# Reshaping an Antibody's Grip on a PIN Domain Nuclease

The target is a PIN domain nuclease from a toxin-antitoxin system, and the sequence shown may be only one domain of it. The binder is an antibody Fv, with a heavy chain (HC) and a light chain (LC). Every structure and every verdict on binding below was computed; nothing was measured in a laboratory.

Target sequence: MNILLDTHILIWSIVDPDQIPKPILNKIEDSGNKVYVSYITLWEIALKQSIGKLDLKGFDIKDLPDFCIQQGFEFISLESSDSLGISNLPSKENHRDPFDRMLIVQAKNRDYFFASVDEKMDQYRADGLKLLNS

Starting binder, heavy then light chain: VH: EVQLVESGGGLVQPGGSLRLSCAASGYTFSFYGINWVRQAPGKGLEWMGWIRSRNSNAIYADSVKGRFTFSLDTSKSTAYLQMNSLRAEDTAVYYCARQNSTFALDYWGQGTLVTVSS VL: DIQMTQSPSSLSASVGDRVTITCKASQNVDRYLAWYQQKPGKAPKALIYSASYLQSGVPYRFSGSGSGTDFTLTISSLQPEDFATYYCQQSRKFIGTFGQGTKVEIK

Structure prediction before any mutation:
């Protein structure tokens, strides 16, 4: 299967891999699966660090691309269909994070499973999101 | 608790071969690299290289490249060091150590002694 | 290859002294520098990572500073259990290199 990581799962892989839930971890470790990281996630990490909302415990964000490659993760970039596709993603009253919503669109556009621990993601199953959250 | 346990050390003749094991427990094996470090009697630490579990990427120091091979058995959370064409200067205590995301070696095994002598 | 040079090679100090050990890299290693403590017959133990971050469980009397090529390990008040050999290690570009070590002995 093809798996897109949410930002929180990538952060855990850097600072605290033991926090990744075992069901998600097992799918990431399976050599038959491909694991993807979006450039939107890199942007979110860089932004949050720049405004003081994220501490990577001495990890330098300029090394994120090399770290991901060393972990065997592949990147996806932002396509115009991703950017415009958010207009077709129904609004959710309790979930408005623009980074998460962009990742959801990217996962949907590529038919990828989305790895997240956020229970609010379950409501996007009705919109065609495949989840890897248990 | 994080544990690393080396085994397989012993006496071997020059030109011989030996395989060391590093059994890991207490953490998510696939997200950390395993480094091999050796220390000759009365000498400092010598980095030998590392291997990472997810894609089995390995990097070797020039001093061991071509003679030594790192490998993993992820189902057993175990790293291996295959040593071939051993020389007297390979006599050392061999450590395995866990590499974190900042590339520091945060947990070490107790070491296993390899003696290369006639 | 990056060469790591520690100073001094050895030192004698009394309990309570402030001890400073330096590590110099032959080229820029950014903040990819760690410090280790090794007692005779024991495996090394991590003290500092990323130049200045204290490893969990390490006493606050240990601190690290520096970036680029010049790094320092400081023990603010030497304790009896701190007699050991200390090593720096750089890991820029996923290649590790140790300094030659600094032996700290009681006076």
């Amino acid at each position: 299967m093809n798996i897109l990581l949410d930002t929180h799962i990538l952060i855990w892989s850097i600072v605290d891999p033991d926090q990744i839930p075992k069901p998600i971890l097992n799918k990431i470790e399976d050599s038959g699966n491909k694991v993807y990281v979006s450039y939107i996630t890199l942007w979110e990490i860089a932004l949050k660090q720049s405004i003081g909302k994220l501490d990577l415990k001495g990890f330098d964000i300029k090394d994120l691309p090399d770290f991901c490659i060393q972990q065997g993760f592949e990147f996806i970039s932002l396509e115009s269909s991703d950017s415009l596709g958010i207009s077709n993603l129904p609004s959710k009253e309790n979930h408005r994070d623009p980074f998460d919503r962009m990742l959801i669109v990217q996962a949907k556009n590529r038919d990828y499973f989305f790895a997240s621990v956020d229970e609010k993601m379950d409501q996007y199953r009705a919109d065609g999101l495949k989840l890897l959250n248990s | 608790e994080v544990q690393l346990v080396e085994s397989g050390g012993g006496l071997v003749q020059p030109g011989g071969s030996l395989r060391l094991s590093c059994a890991a427990s207490g953490y998510t094996f696939s997200f950390y690299g395993i480094n091999w470090v050796r220390q000759a009697p009365g000498k400092g630490l010598e980095w030998m290289g590392w291997i990472r579990s997810r894609n089995s990427n390995a990097i070797y120091a020039d001093s061991v490249k071509g003679r030594f091979t790192f490998s993993l058995d992820t189902s057993k959370s175990t790293a291996y060091l295959q040593m071939n064409s051993l020389r007297a200067e390979d006599t050392a205590v061999y450590y395995c150590a866990r590499q974190n995301s900042t590339f520091a070696l945060d947990y070490w095994g107790q070491g296993t002694l390899v003696t290369v002598s006639s | 290859d990056i060469q790591m040079t520690q100073s001094p090679s050895s030192l004698s100090a009394s309990v309570g002294d402030r001890v400073t050990i330096t590590c110099k890299a032959s080229q820029n290693v950014d903040r990819y520098l760690a410090w280790y403590q090794q007692k005779p017959g024991k495996a090394p133990k991590a003290l500092i990572y990323s130049a200045s971050y204290l490893q969990s469980g390490v006493p606050y009397r240990f601190s690290g500073s520096g970036s680029g090529t010049d790094f320092t390990l400081t023990i603010s008040s030497l304790q009896p259990e701190d007699f050991a050999t200390y090593y720096c290690q750089q890991s820029r570009k996923f290649i590790g290199t140790f300094g030659q070590g600094t032996k700290v002995e009681i006076k």

Residues are numbered sequentially along each chain. In the starting model, CDR-H1 lay over target helices: HC F31 sat among target S13, P17, I20, L25 and I28, flanked by HC T28 at target D18 and HC S30 at target E29. CDR-H2 reached target Q70 and Q71, largely through HC W50, R52 and R54. In CDR-H3, HC S101 met target I14. The light chain covered target K57 and G58 with S50 and Y53, and the acids D63 and D66 with Y32 and F94.

## CDR-H1 and CDR-H3 over the target helices

The first mutant joined HC T28M + HC S101D. T28 hydrogen-bonded to target D18 through both its backbone and its side chain and rested on L25, while the side chain of S101 hydrogen-bonded to the backbone of I14. Predicted affinity was far lower, and the starting design remained the incumbent. The model settled on no reliable pose, so there were no new contacts to interpret. One possible factor is the acid at 101, since this target face already carries several acids, but the pair was never separated.

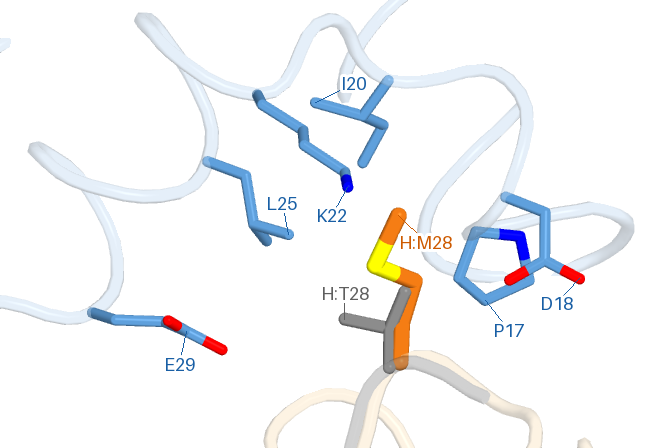
HC T28M in close-up, old side chain gray and new one orange, with target residues P17, D18, L25 and E29 among those in blue. Each close-up shows one of several predicted models, with close polar atoms joined by dashes; the text counts only contacts that most of the models share.

The next mutant carried HC S101I alone, replacing the same small polar residue at target I14. Predicted affinity was about level with the incumbent, which stayed. I101 lost the hydrogen bond but touched both I14 and V15. Added greasy contact probably offset the lost polar one.

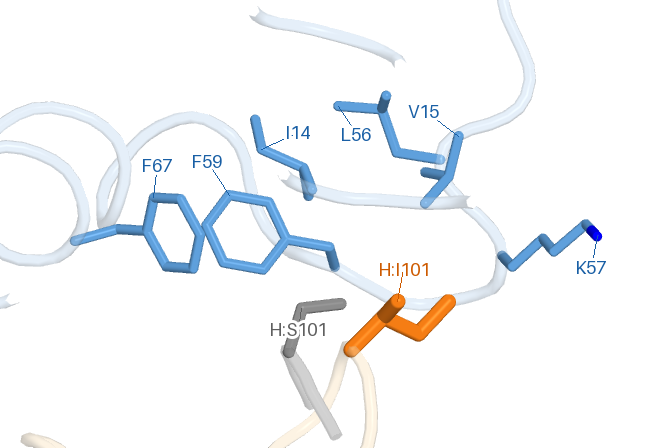
HC S101I near target residues I14, V15, K57, F59 and F67.

HC S30F + HC N55G came next. S30 hydrogen-bonded to target E29; N55 only grazed I69, Q70 and G72. Predicted affinity was higher, and this mutant became the incumbent. F30 gave up the hydrogen bond but covered I28 as well as E29, while G55 remained marginal. The aromatic ring's contact with greasy I28 is the likelier source of the gain, though the two swaps were not tested apart.

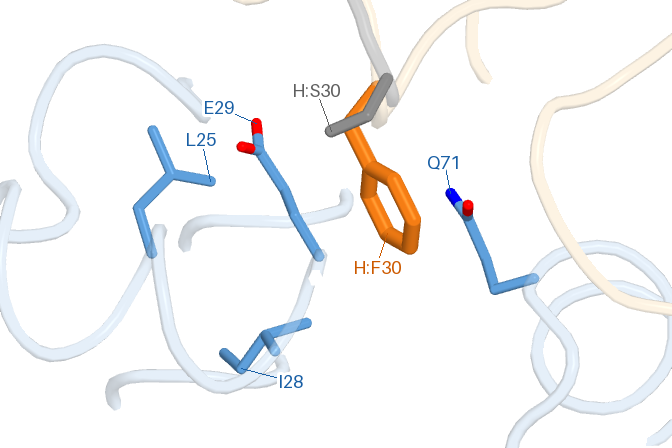
HC S30F beside target residues L25, I28, E29 and Q71.

In the mutant HC T28V + LC Y53R, one swap again addressed T28, with its two hydrogen bonds to target D18 and its contacts with P17 and L25. The other replaced LC Y53, which lay on target K57 and G58. Predicted affinity hardly moved, so the incumbent was kept. V28 lost both hydrogen bonds yet still touched P17, D18 and L25; R53 kept its old neighbors and formed a salt bridge with target D55. That new charge pair may have paid for the lost hydrogen bonds.

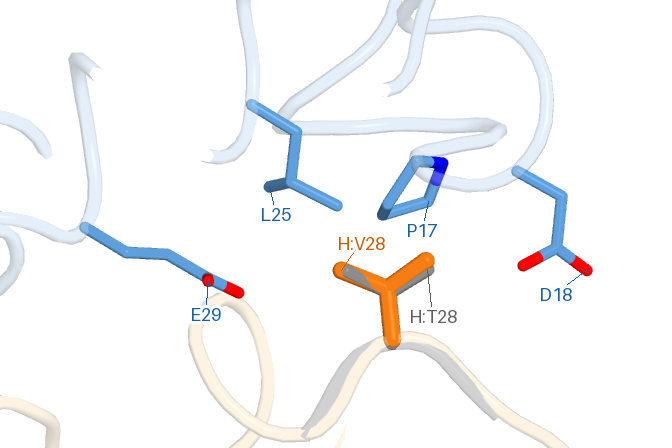
HC T28V with target residues P17, D18, L25 and E29.

## CDR-H1 and CDR-H2 around target Q71

HC R54L + HC G55W altered two neighbors in CDR-H2. The side chain of R54 hydrogen-bonded to the backbone of target I28, D30 and N33 and lay against Q71 and G72; G55 merely skimmed the strip from I69 to G72. This mutant's predicted affinity was lower, and the incumbent stood. W55 did settle on Q70, Q71 and G72, but L54 touched only Q71, and the backbone hydrogen bond from HC F31 to Q71 disappeared. Leucine cannot hydrogen-bond through its side chain, which probably cost more than the tryptophan returned.

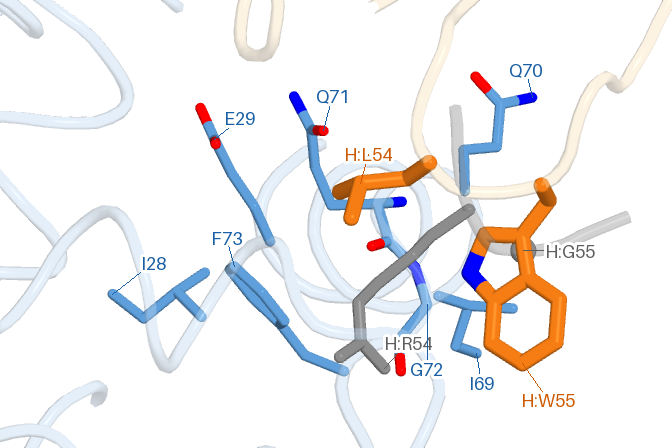
HC R54L and HC G55W against target residues I28, E29, Q70, Q71 and G72.

HC F31W + LC Y49D followed. F31 sat among target S13, P17, I20 and L25, with its backbone hydrogen-bonded to Q71, and the side chain of LC Y49 hydrogen-bonded to the backbone of K57. Again predicted affinity was lower and the incumbent unchanged. W31 kept its greasy neighbors and added I28 and F73 but lost the bond to Q71, while D49 had no steady contact. Either loss could explain the result; the pair does not say which mattered more.

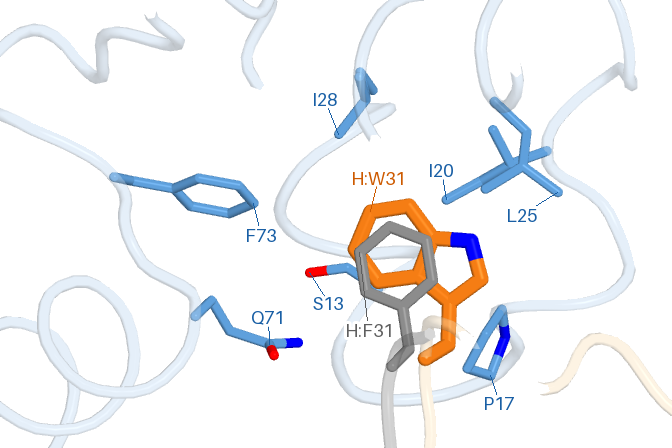
HC F31W among target residues S13, P17, I20, L25, I28, Q71 and F73.

The mutant HC G55L + LC S50A paired the marginal G55 with LC S50, whose side chain hydrogen-bonded to the backbone of target G58. It came out about even with the incumbent in predicted affinity and was not carried forward. L55 barely met Q70, and A50 exchanged its hydrogen bond for simple contact with G58. The single hydrogen bond from S50 may therefore be worth little.

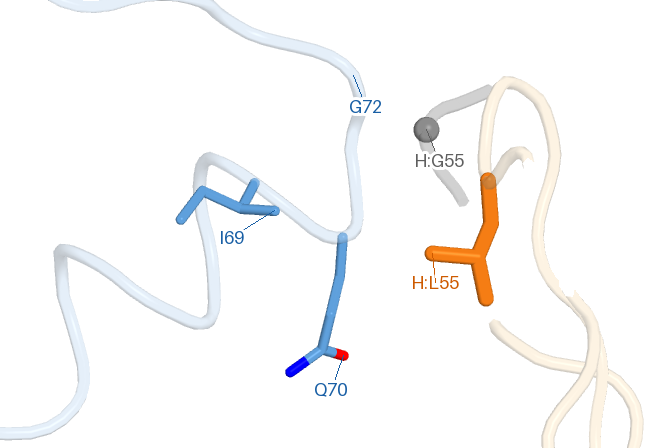
HC G55L near target residues I69, Q70 and G72.

HC F30I + HC R54N changed the ring over target I28 and E29 together with the arginine that held the backbone of I28, D30 and N33. The incumbent survived, because predicted affinity was lower. I30 touched L25 and E29 but no longer I28, and N54 had no steady contact at all. Asparagine is much shorter than arginine, which likely explains the empty spot at 54; how much the lost ring at 30 added is unknown.

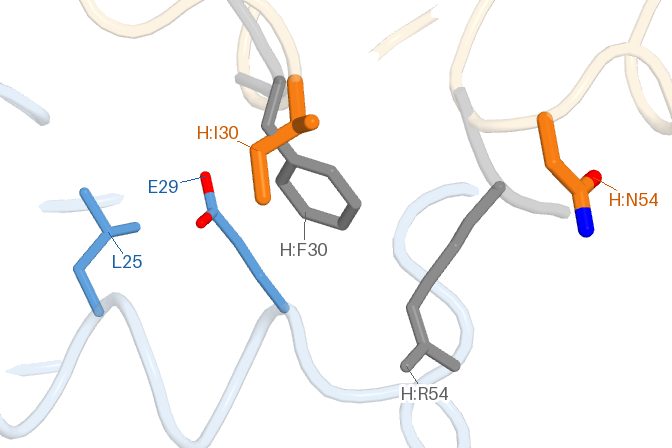
HC R54N and HC F30I with target residues L25 and E29, the old binder laid onto the new pose.

HC F31M was a lone swap at the residue surrounded by target S13, P17, I20 and L25. Predicted affinity was higher, and the mutant took over as the incumbent. M31 kept S13, P17 and L25 and the backbone hydrogen bond to Q71, though it let go of I20. Nearby, F30 now reached L25, and R54 hydrogen-bonded to the backbone of Q71 and G72 while losing N33. A flexible, greasy side chain perhaps suits this pocket better than a rigid ring.

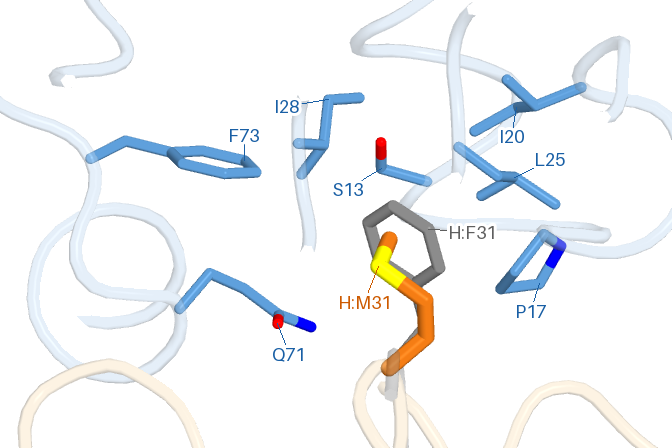
HC F31M among target residues S13, P17, I20, L25, I28, Q71 and F73.

## The light chain and CDR-H3 across the target's loops

LC Y32K + LC F94Y placed two swaps opposite target acids. Y32 hydrogen-bonded to D63 and lay against it; F94 rested on D66 and Q70. Predicted affinity rose, and this mutant became the incumbent. K32 formed a salt bridge with D63, and Y94 gained a hydrogen bond to D66 while leaving Q70. Both changes answer an acid with a fitting partner, a plausible reason for the gain, but their shares cannot be divided.

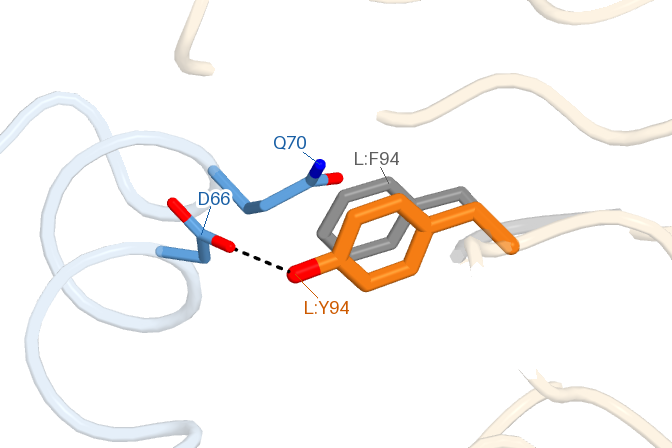
LC F94Y beside target residues D66 and Q70.

HC S101A + LC V29I returned to S101, which now touched target I14, F59 and F67 besides hydrogen-bonding to the backbone of I14. LC V29 had no steady target contact. Predicted affinity was much the same, and the incumbent held. A101 kept all three greasy neighbors without the hydrogen bond, and I29 still touched nothing. Contact with those neighbors seems to matter more here than the hydrogen bond.

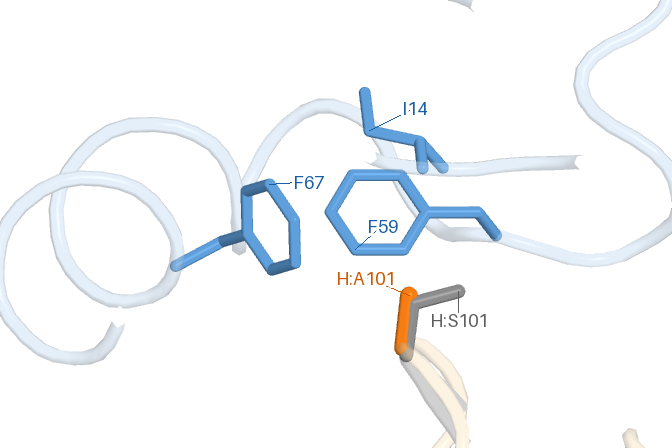
HC S101A with target residues I14, F59 and F67.

In HC S101R + LC Y53L, the same serine was replaced along with the tyrosine covering target K57 and G58. Predicted affinity was far lower; the incumbent remained. R101 found I14, V15, K57 and F59 and even hydrogen-bonded to the backbone of K57, but lost F67, while L53 hardly met its old neighbors. Putting a positive charge beside K57 probably hurt, though the weakened contact at 53 may have contributed.

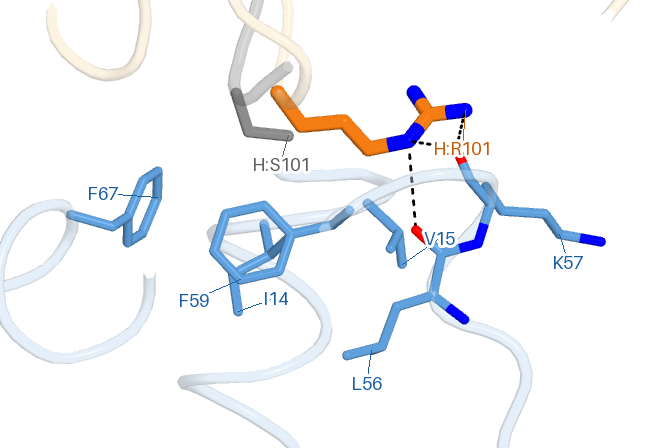
HC S101R near target residues I14, V15, K57, F59 and F67.

HC Y32K + HC F103N changed a tyrosine resting on target P17 and a phenylalanine resting on Q70. This mutant's predicted affinity was lower, so the incumbent was retained. K32 still lay on P17, whereas N103 barely reached Q70. Asparagine offers much less surface than phenylalanine, a likely part of the loss, although the swap at 32 cannot be cleared.

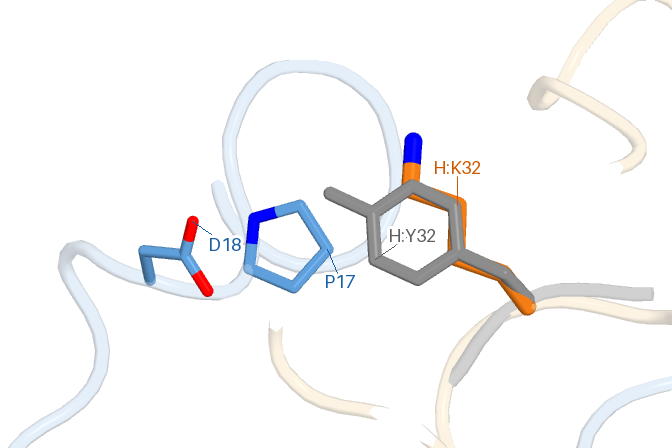
HC Y32K with target residues P17 and D18.

LC K93L changed a CDR-L3 residue with no steady target contact. Predicted affinity was essentially unchanged, leaving the incumbent in place. L93 touched nothing either, which fits the flat result.

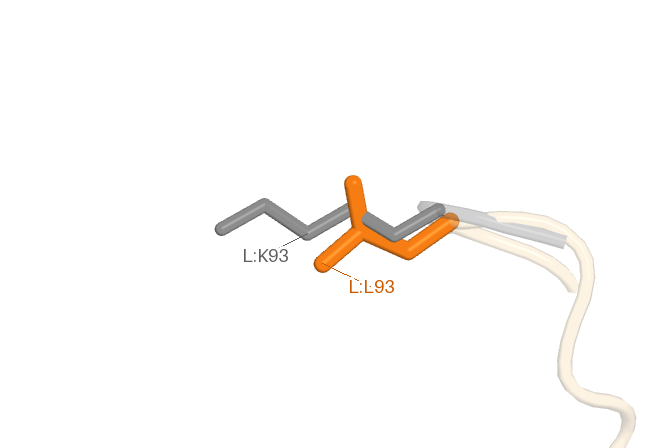
LC K93L, with no target residue close enough to be drawn.

HC Y32F + LC Y53L revisited the tyrosine on target P17 and the one on K57 and G58. Predicted affinity was lower, and the incumbent was not replaced. F32 kept its contact with P17, but L53 again only brushed K57 and G58. The reduced contact at 53 is the more visible loss, though the hydroxyl removed at 32 may also have counted.

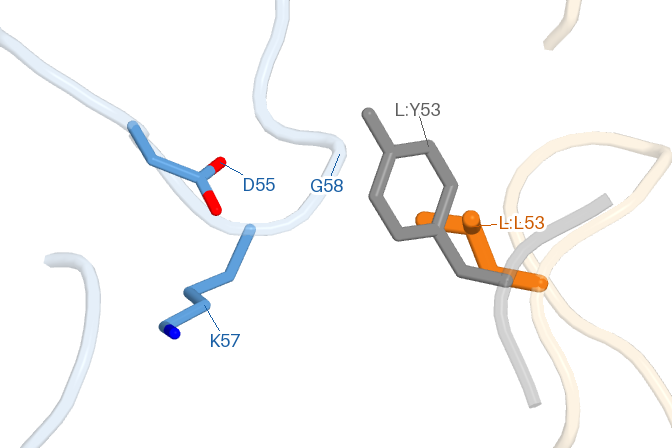
LC Y53L near target residues D55, K57 and G58.

## The final design and what this target wants

The overall best was therefore the LC Y32K + LC F94Y mutant, which also carried HC S30F, N55G and F31M. Its predicted affinity was far higher than that of the starting design.

Final binder, heavy then light chain: VH: EVQLVESGGGLVQPGGSLRLSCAASGYTFFMYGINWVRQAPGKGLEWMGWIRSRGSNAIYADSVKGRFTFSLDTSKSTAYLQMNSLRAEDTAVYYCARQNSTFALDYWGQGTLVTVSS VL: DIQMTQSPSSLSASVGDRVTITCKASQNVDRKLAWYQQKPGKAPKALIYSASYLQSGVPYRFSGSGSGTDFTLTISSLQPEDFATYYCQQSRKYIGTFGQGTKVEIK

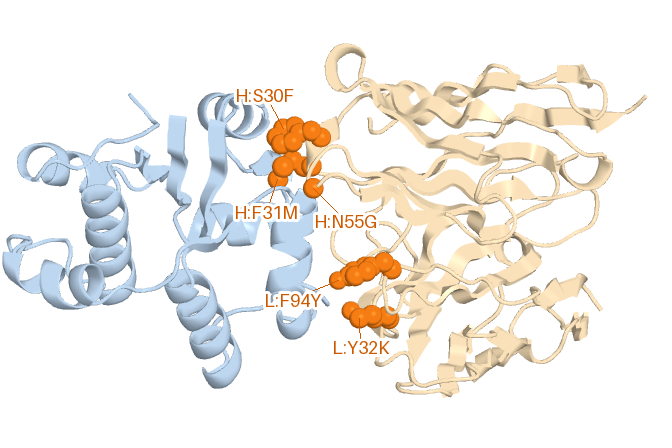
The whole final complex, target pale blue and binder pale orange, with side chains that differ from the start as orange spheres.

Over the target helices, the predictions favor greasy side chains that fit. Methionine at HC 31 has the clearest support, having been tested alone; phenylalanine at HC 30 looks useful against I28 and E29, but always changed with a partner. HC T28 holds D18 in the final model, yet valine was tolerated alongside LC Y53R, so its hydrogen bonds may not be essential.

At HC 54, the predictions favor a long side chain that can hydrogen-bond to the target's backbone: both mutants lacking arginine fared worse, each with a second swap. HC 55 gave no clear reason to add bulk. HC 101 accepted serine, alanine or isoleucine against I14, but both mutants with a charge there, acidic or basic, did far worse, so a small or greasy uncharged residue is the safer choice. Keeping phenylalanine at HC 103, against Q70, also seems prudent.

On the light chain, the predictions favor partners for the target's acids: lysine at 32 for D63 and tyrosine at 94 for D66, supported only as a pair. At 53, by K57 and G58, tyrosine served well and arginine was tolerated, while leucine appeared only in mutants that fared worse. LC 93, which touches nothing, offers little to gain. Above all, the predictions advise against trading an established contact for bulk or charge that the neighboring target residues cannot use.